The target is a subunit of the EKC/KEOPS complex from Mucoromycota, or possibly one domain of it: MDKTITLEIPLPNERLATIAARVIEVDKELKADQVKRTIAAEGNILKVRFDCYTTKMLRVSVNSFLEYLTMVTRTMEAFQ

The starting binder is a nanobody: EVQLVESGGGLVQAGGSLRLSCVASGIDIEDNLVAWYRQPPGNERDWVATITDTILAYADSVKGRFTVSRDNAKNTLYLQMNSLEPEDTATYYCWDNDNDIWGQGTLVTVSS

Folding the sequences together gives this model.
């Protein structure tokens, strides 16, 4: 897989970054044989890497991840 | 019909600034994920930046130099590009994931 991107997304605090990483890591909807994803929280920063075979897969994966992260962060904000 | 129209590209010297616009029709940018991508000459389209109501995300190569924003009343997405480098030379596009629609692109050329 030679199509690669890394994202570093600041979240409001370390707790929220850790929770987001755990919630998203459990999601098995990815096509694991076509997309490799790593996710970790470092402080308040959510670090994500995608490896894909094609640019289209990379684009879709990044966008789907950002949509899901938006839903997760909306939920966490609603329960503060 | 969904359309995305980019504008604001041009020739700029290194260290300069440009502001790109992406006007959407047929969708609301508030409810859809529309993102900035760029295609350097001879290369594939790379993700640049995305904004949602809770997330601001940037590619490492532009972080600290580019700012994405939107004006929901004008249904317009913006990309403020500062401290431009020759490596930023590319055609810049908006992409709507849900409909798999691209704009026509706007060319940015950064000269040394």
């Amino acid at each position: 897989m030679d199509k690669t991107i890394t994202l570093e997304i600041p979240l409001p605090n370390e707790r929220l970054a850790t929770i987001a990483a755990r919630v998203i890591e459990v999601d098995k909807e990815l096509k694991a044989d076509q997309v490799k994803r790593t996710i970790a929280a470092e402080g308040n920063i959510l670090k994500v890497r995608f490896d894909c075979y094609t640019t289209k897969m990379l684009r879709v994966s990044v966008n789907s991840f950002l949509e899901y992260l938006t839903m997760v962060t909306r939920t966490m904000e609603a329960f503060q | 019909e969904v359309q995305l129209v980019e504008s604001g590209g041009g020739l700029v010297q290194a260290g300069g600034s440009l502001r790109l616009s992406c006007v959407a029709s047929g969708i609301d940018i508030e409810d859809n994920l529309v993102a900035w991508y760029r295609q350097p000459p001879g290369n594939e389209r790379d993700w640049v930046a995305t904004i949602t109501d809770t997330i601001l995300a940037y590619a490492d190569s532009v972080k600290g130099r580019f700012t994405v924003s939107r004006d929901n009343a004008k249904n317009t997405l913006y990309l403020q590009m500062n401290s431009l480098e020759p490596e930023d030379t590319a055609t810049y596009y908006c992409w709507d994931n849900d409909n798999d629609i691209w704009g026509q692109g706007t060319l940015v050329t950064v000269s040394s």

Residues are numbered straight along each chain, not by an antibody scheme. The site combines a helical face of the target, from T55 to E77, with neighbouring strand residues such as I5, L7 and I9. The nanobody covers it with both its CDR loops and its framework. All structures and binding changes here are computed, and none is measured. Each step changes the working design, meaning the best one so far, and is judged against it.

If we introduce T52Q, the prediction is much looser binding. The binder's T52, in CDR2, rests against the target's T70 and hydrogen-bonds to it. Glutamine is polar too, but probably too long for that spacing, and the complex has no reliable predicted arrangement.

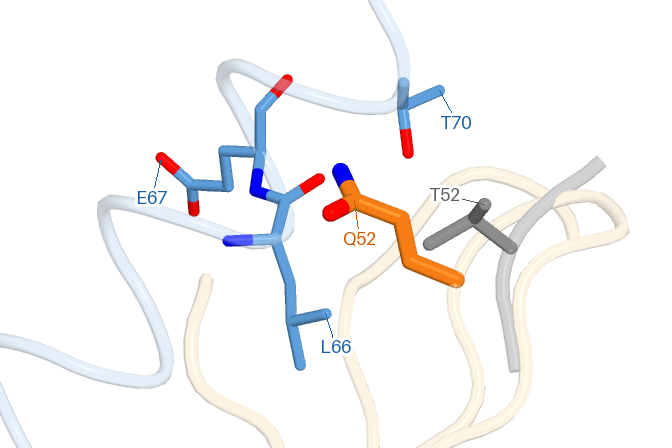
T52Q beside the target's L66, E67 and T70, with the old side chain gray, the new one orange and target residues blue. Each close-up shows one of several predicted models, with close polar atoms joined by dashes; a bond that most other predictions lack is treated as absent in the text.

I55N appears highly detrimental to predicted binding. The binder's I55, also in CDR2, nestles against the target's I9, L69 and T70. The variant cannot be placed with confidence, but a polar amide is a plausible misfit for this largely greasy patch.

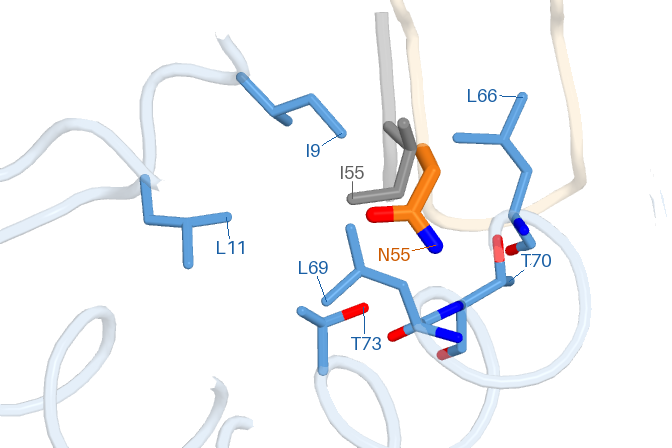
I55N laid onto the earlier design's pose, with the target's I9, L11, L66, L69, T70 and T73.

Binding is evaluated for D53F, which hurts it badly in the prediction. The binder's D53, in CDR2, forms a salt bridge with the target's R74. Phenylalanine removes the charge and adds bulk. Either could matter, and no trustworthy pose emerges to tell us which.

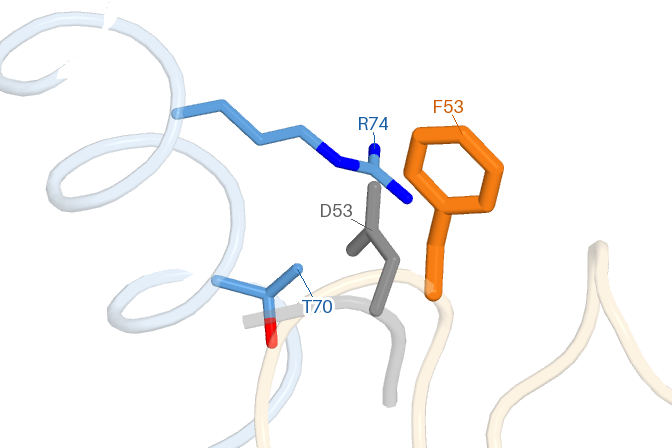
D53F overlaid on the earlier design's pose, near the target's T70 and R74.

Think of D53N as a downgrade to predicted binding. Asparagine keeps roughly the shape of aspartate, yet it loses the salt bridge and only grazes the target's T70 and R74. That suggests the negative charge itself is valuable.

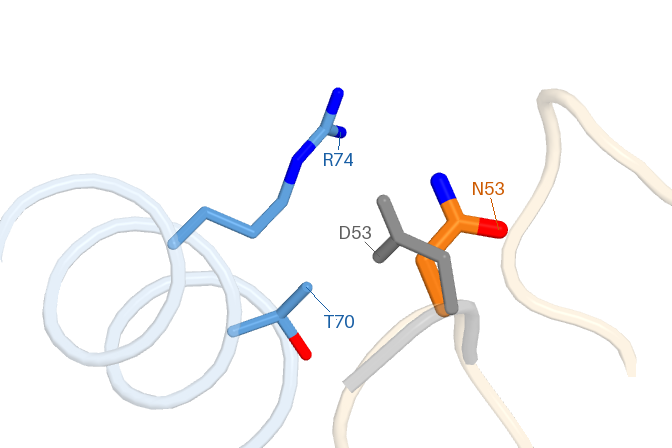
D53N with the target's T70 and R74.

With N97L, the binder is expected to hold the target far less firmly. Its N97, in CDR3, lies against the target's N63. Leucine cannot hydrogen-bond through its side chain and may suit this polar spot poorly, though the variant's placement is too uncertain to check.

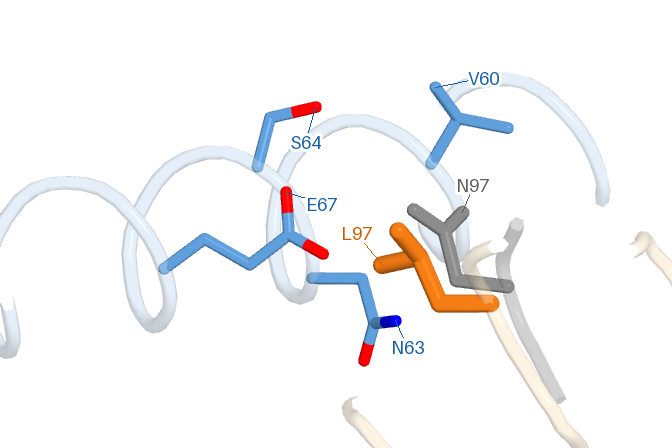
N97L superimposed on the earlier design's pose, with the target's V60, N63, S64 and E67.

Computed for T52A: much weaker binding to the target. Alanine lacks the hydroxyl that bonds to the target's T70, and no dependable pose is found. Since shrinking the residue also fares badly, excess length cannot be the only way to upset this position.

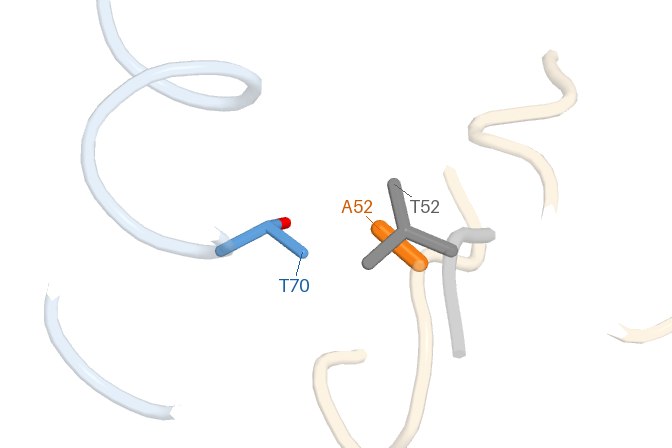
T52A next to the target's T70.

If we introduce D100N, we can expect roughly steady binding. The binder's D100, in CDR3, forms salt bridges with the target's K56 and R59, while asparagine merely brushes R59. These charge pairs seem dispensable, perhaps because water competes for them. With no clear gain, the working design keeps D100.

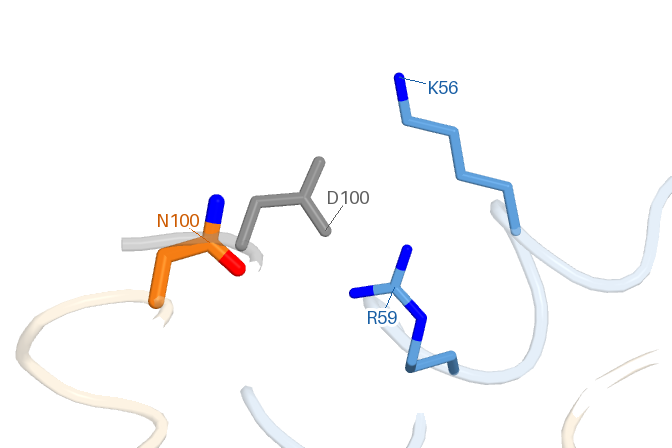
D100N with the target's K56 and R59.

L33I appears detrimental to predicted binding. In CDR1, the binder's L33 touches the target's N63, L66 and E67, but isoleucine keeps only E67. Branching closer to the backbone probably limits its reach across the helix.

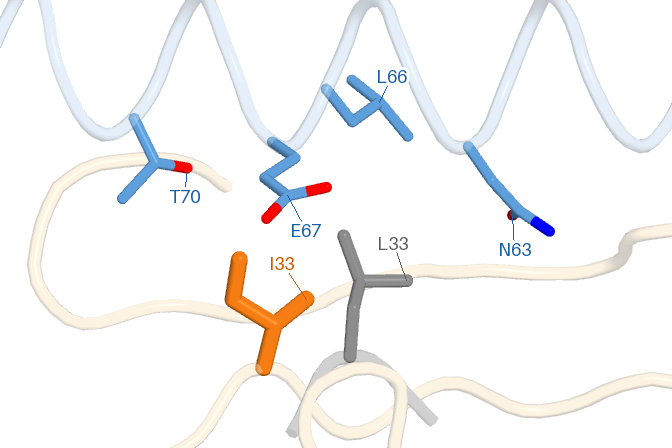
L33I facing the target's N63, L66, E67 and T70.

Next comes T54E, which sharply hurts computed binding. The binder's T54, in CDR2, hydrogen-bonds to the target's T73 and leans on R74. Glutamate might seem a natural partner for that arginine, but it gives up threonine's short hydroxyl, and the complex settles into no convincing pose.

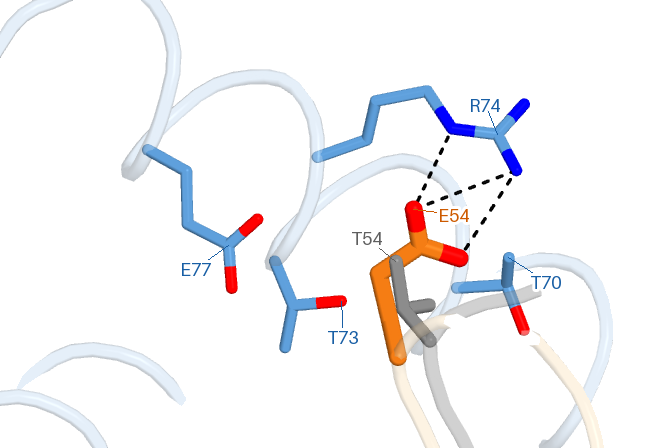
T54E among the target's T70, T73, R74 and E77.

Think of T52V as a major downgrade to predicted binding. Valine is nearly threonine's shape, with a methyl in place of the hydroxyl, and even it leaves the pose uncertain. Together with glutamine and alanine, it implies that the target's T70 needs a hydrogen-bonding partner at just the right distance. The starting sequence is still the working design.

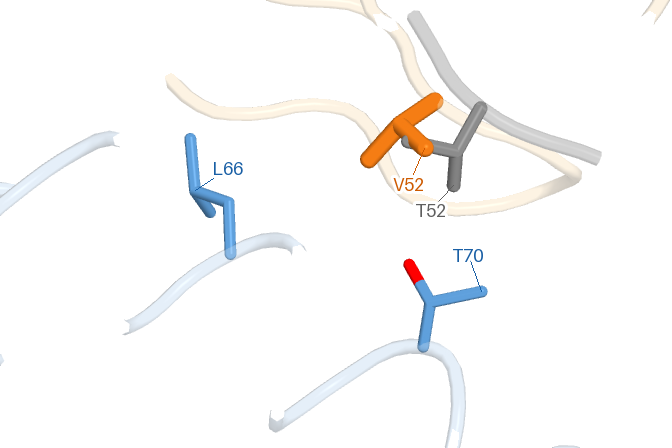
T52V beside the target's L66 and T70.

With Y58S, the binder is predicted to hold the target more firmly. Its Y58, in CDR2, has no consistent target contact, whereas S58 makes a backbone-to-backbone hydrogen bond with the target's E8. The binder's D60 gains a similar bond to T6, and its N97 bonds to the target's N63, although the binder's L33 and D53 lose some packing. Removing the bulky ring likely lets the backbone pair with the target's strand. Y58S joins the working design.

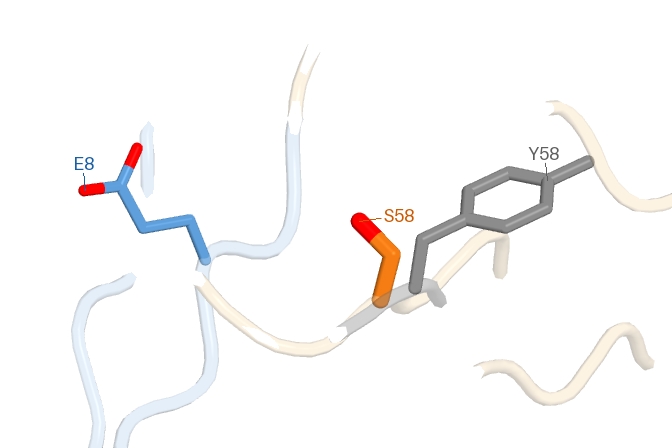
Y58S alongside the target's E8.

Computed for D53Y: far weaker binding. Tyrosine lies against the target's R74 but cannot replace the salt bridge. The disturbance spreads, too: the binder's S58 loses its bond to E8, and its W47 and W95 slip off the target's L66 and R59, respectively.

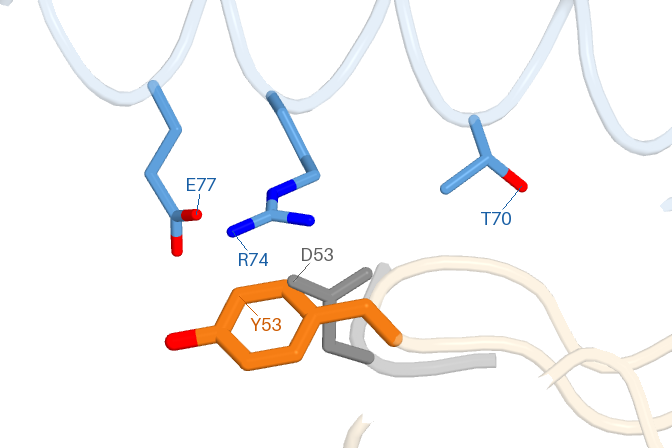
D53Y with the target's T70, R74 and E77.

If we introduce T54E now that S58 is in place, the prediction is looser binding. Glutamate does form a salt bridge with the target's R74, but it loses the T73 hydrogen bond and sits near the negative E77. The binder's W47 also leaves the target's L66. The new charge pair apparently cannot cover those costs.

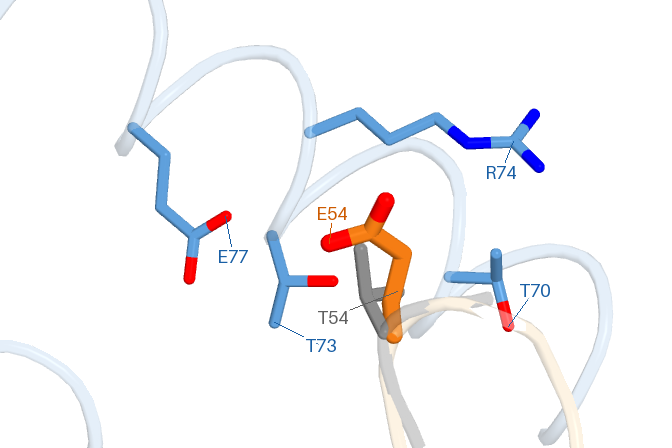
T54E with the target's T70, T73, R74 and E77.

T54R appears detrimental to predicted binding. Arginine mirrors glutamate, pairing with the target's E77 while approaching the positive R74, and it too loses the T73 hydrogen bond. With both charges nearby on the target, either sign meets some repulsion, which may explain why neutral threonine does better.

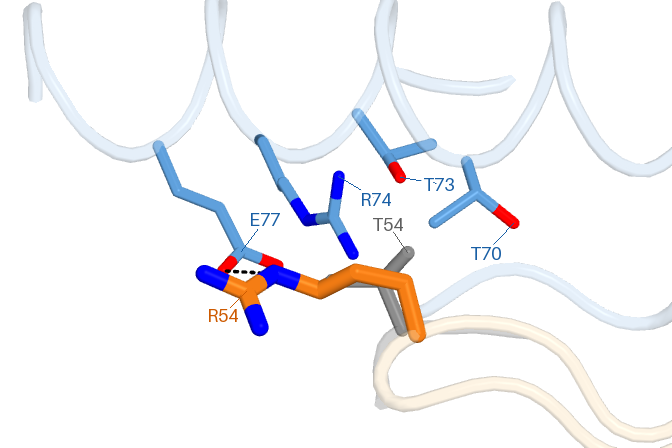
T54R near the target's T70, T73, R74 and E77.

Binding is evaluated for L33Q, which helps it in the prediction. Leucine at this point only touches the target's N63 and E67. Glutamine hydrogen-bonds to their backbone and also reaches L66, so its flexible stem and polar tip seem to suit this helix. Elsewhere, the binder's I55 gains contact with T73 and its D98 moves away from the like-charged E67, while its W95 and N97 lose some packing. L33Q is carried forward.

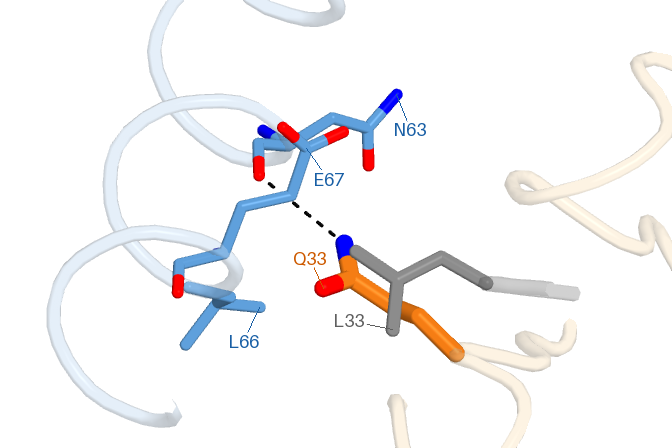
L33Q against the target's N63, L66 and E67.

Think of T54E, now alongside Q33 and S58, as a downgrade to predicted binding. Glutamate touches the target's T70, T73 and R74 but makes no salt bridge, again forfeits the T73 hydrogen bond and again sits near E77. The binder's I55 also loses touch with T73. The preference for threonine holds in every background tried.

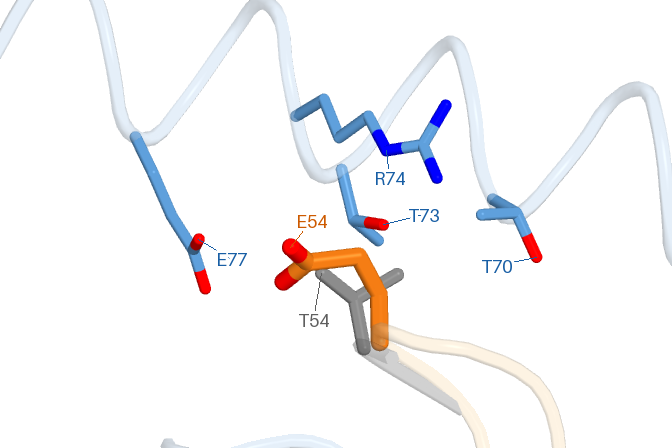
T54E surrounded by the target's T70, T73, R74 and E77.

With N97S, the binder is expected to hold the target more firmly. In the working design, N97 hydrogen-bonds to the target's E67, and the shorter serine bonds to N63 instead. The binder's W95 returns to the target's R59, but its Q33 lets go of L66 and E67, and its D98 drifts back toward E67. These mixed contacts don't fully explain the gain, though a small polar residue fits with leucine's poor showing here. We keep N97S.

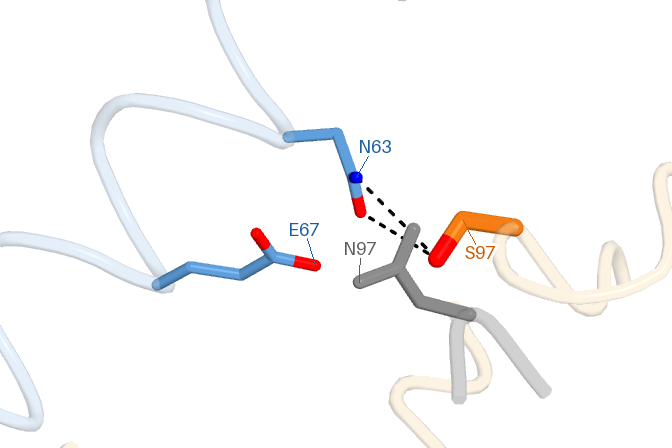
N97S with the target's N63 and E67.

Computed for S58D: weaker binding to the target. The binder's backbone bonds from position 58 to E8 and from D60 to T6 both disappear. New contacts, including its K63 bonding to the target's E8 backbone, do not appear to compensate. Aspartate may be repelled by E8, or may hinder strand pairing as tyrosine seemed to. S58 stays.

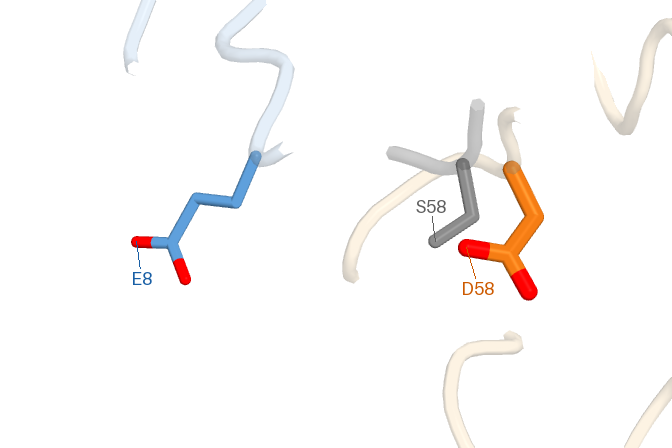
S58D near the target's E8.

The best design overall is L33Q+Y58S+N97S, predicted to bind far better than the start and with a confidently modelled interface: EVQLVESGGGLVQAGGSLRLSCVASGIDIEDNQVAWYRQPPGNERDWVATITDTILASADSVKGRFTVSRDNAKNTLYLQMNSLEPEDTATYYCWDSDNDIWGQGTLVTVSS

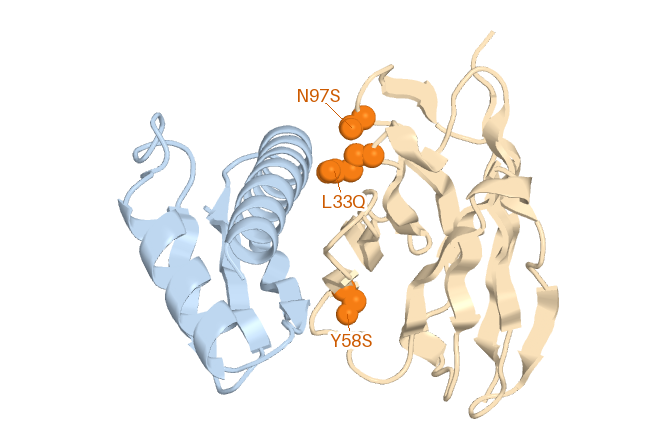
The whole final complex, with the target pale blue, the binder pale orange and side chains that differ from the start as orange spheres.

So what does this target want? The predictions favor a CDR2 that matches its helix closely: threonines at binder positions 52 and 54 to hydrogen-bond with T70 and T73, aspartate at 53 for R74, and hydrophobic isoleucine at 55 against I9 and L69. They favor small, neutral serine at 58, where the backbone can pair with the target's strand. Around the target's N63, they favor polar partners, with glutamine at binder position 33 and serine at 97.

The binder's W47 covers the target's I5, L7, V62 and L66, and its Y37, W95 and W102 gather around R59, though none of these was varied. The charge at binder position 100 seems optional. The predictions argue against replacing T52, putting either charge at 54, using aromatic or neutral residues at 53, placing asparagine at 55, isoleucine at 33 or leucine at 97, and giving 58 a bulky or acidic side chain.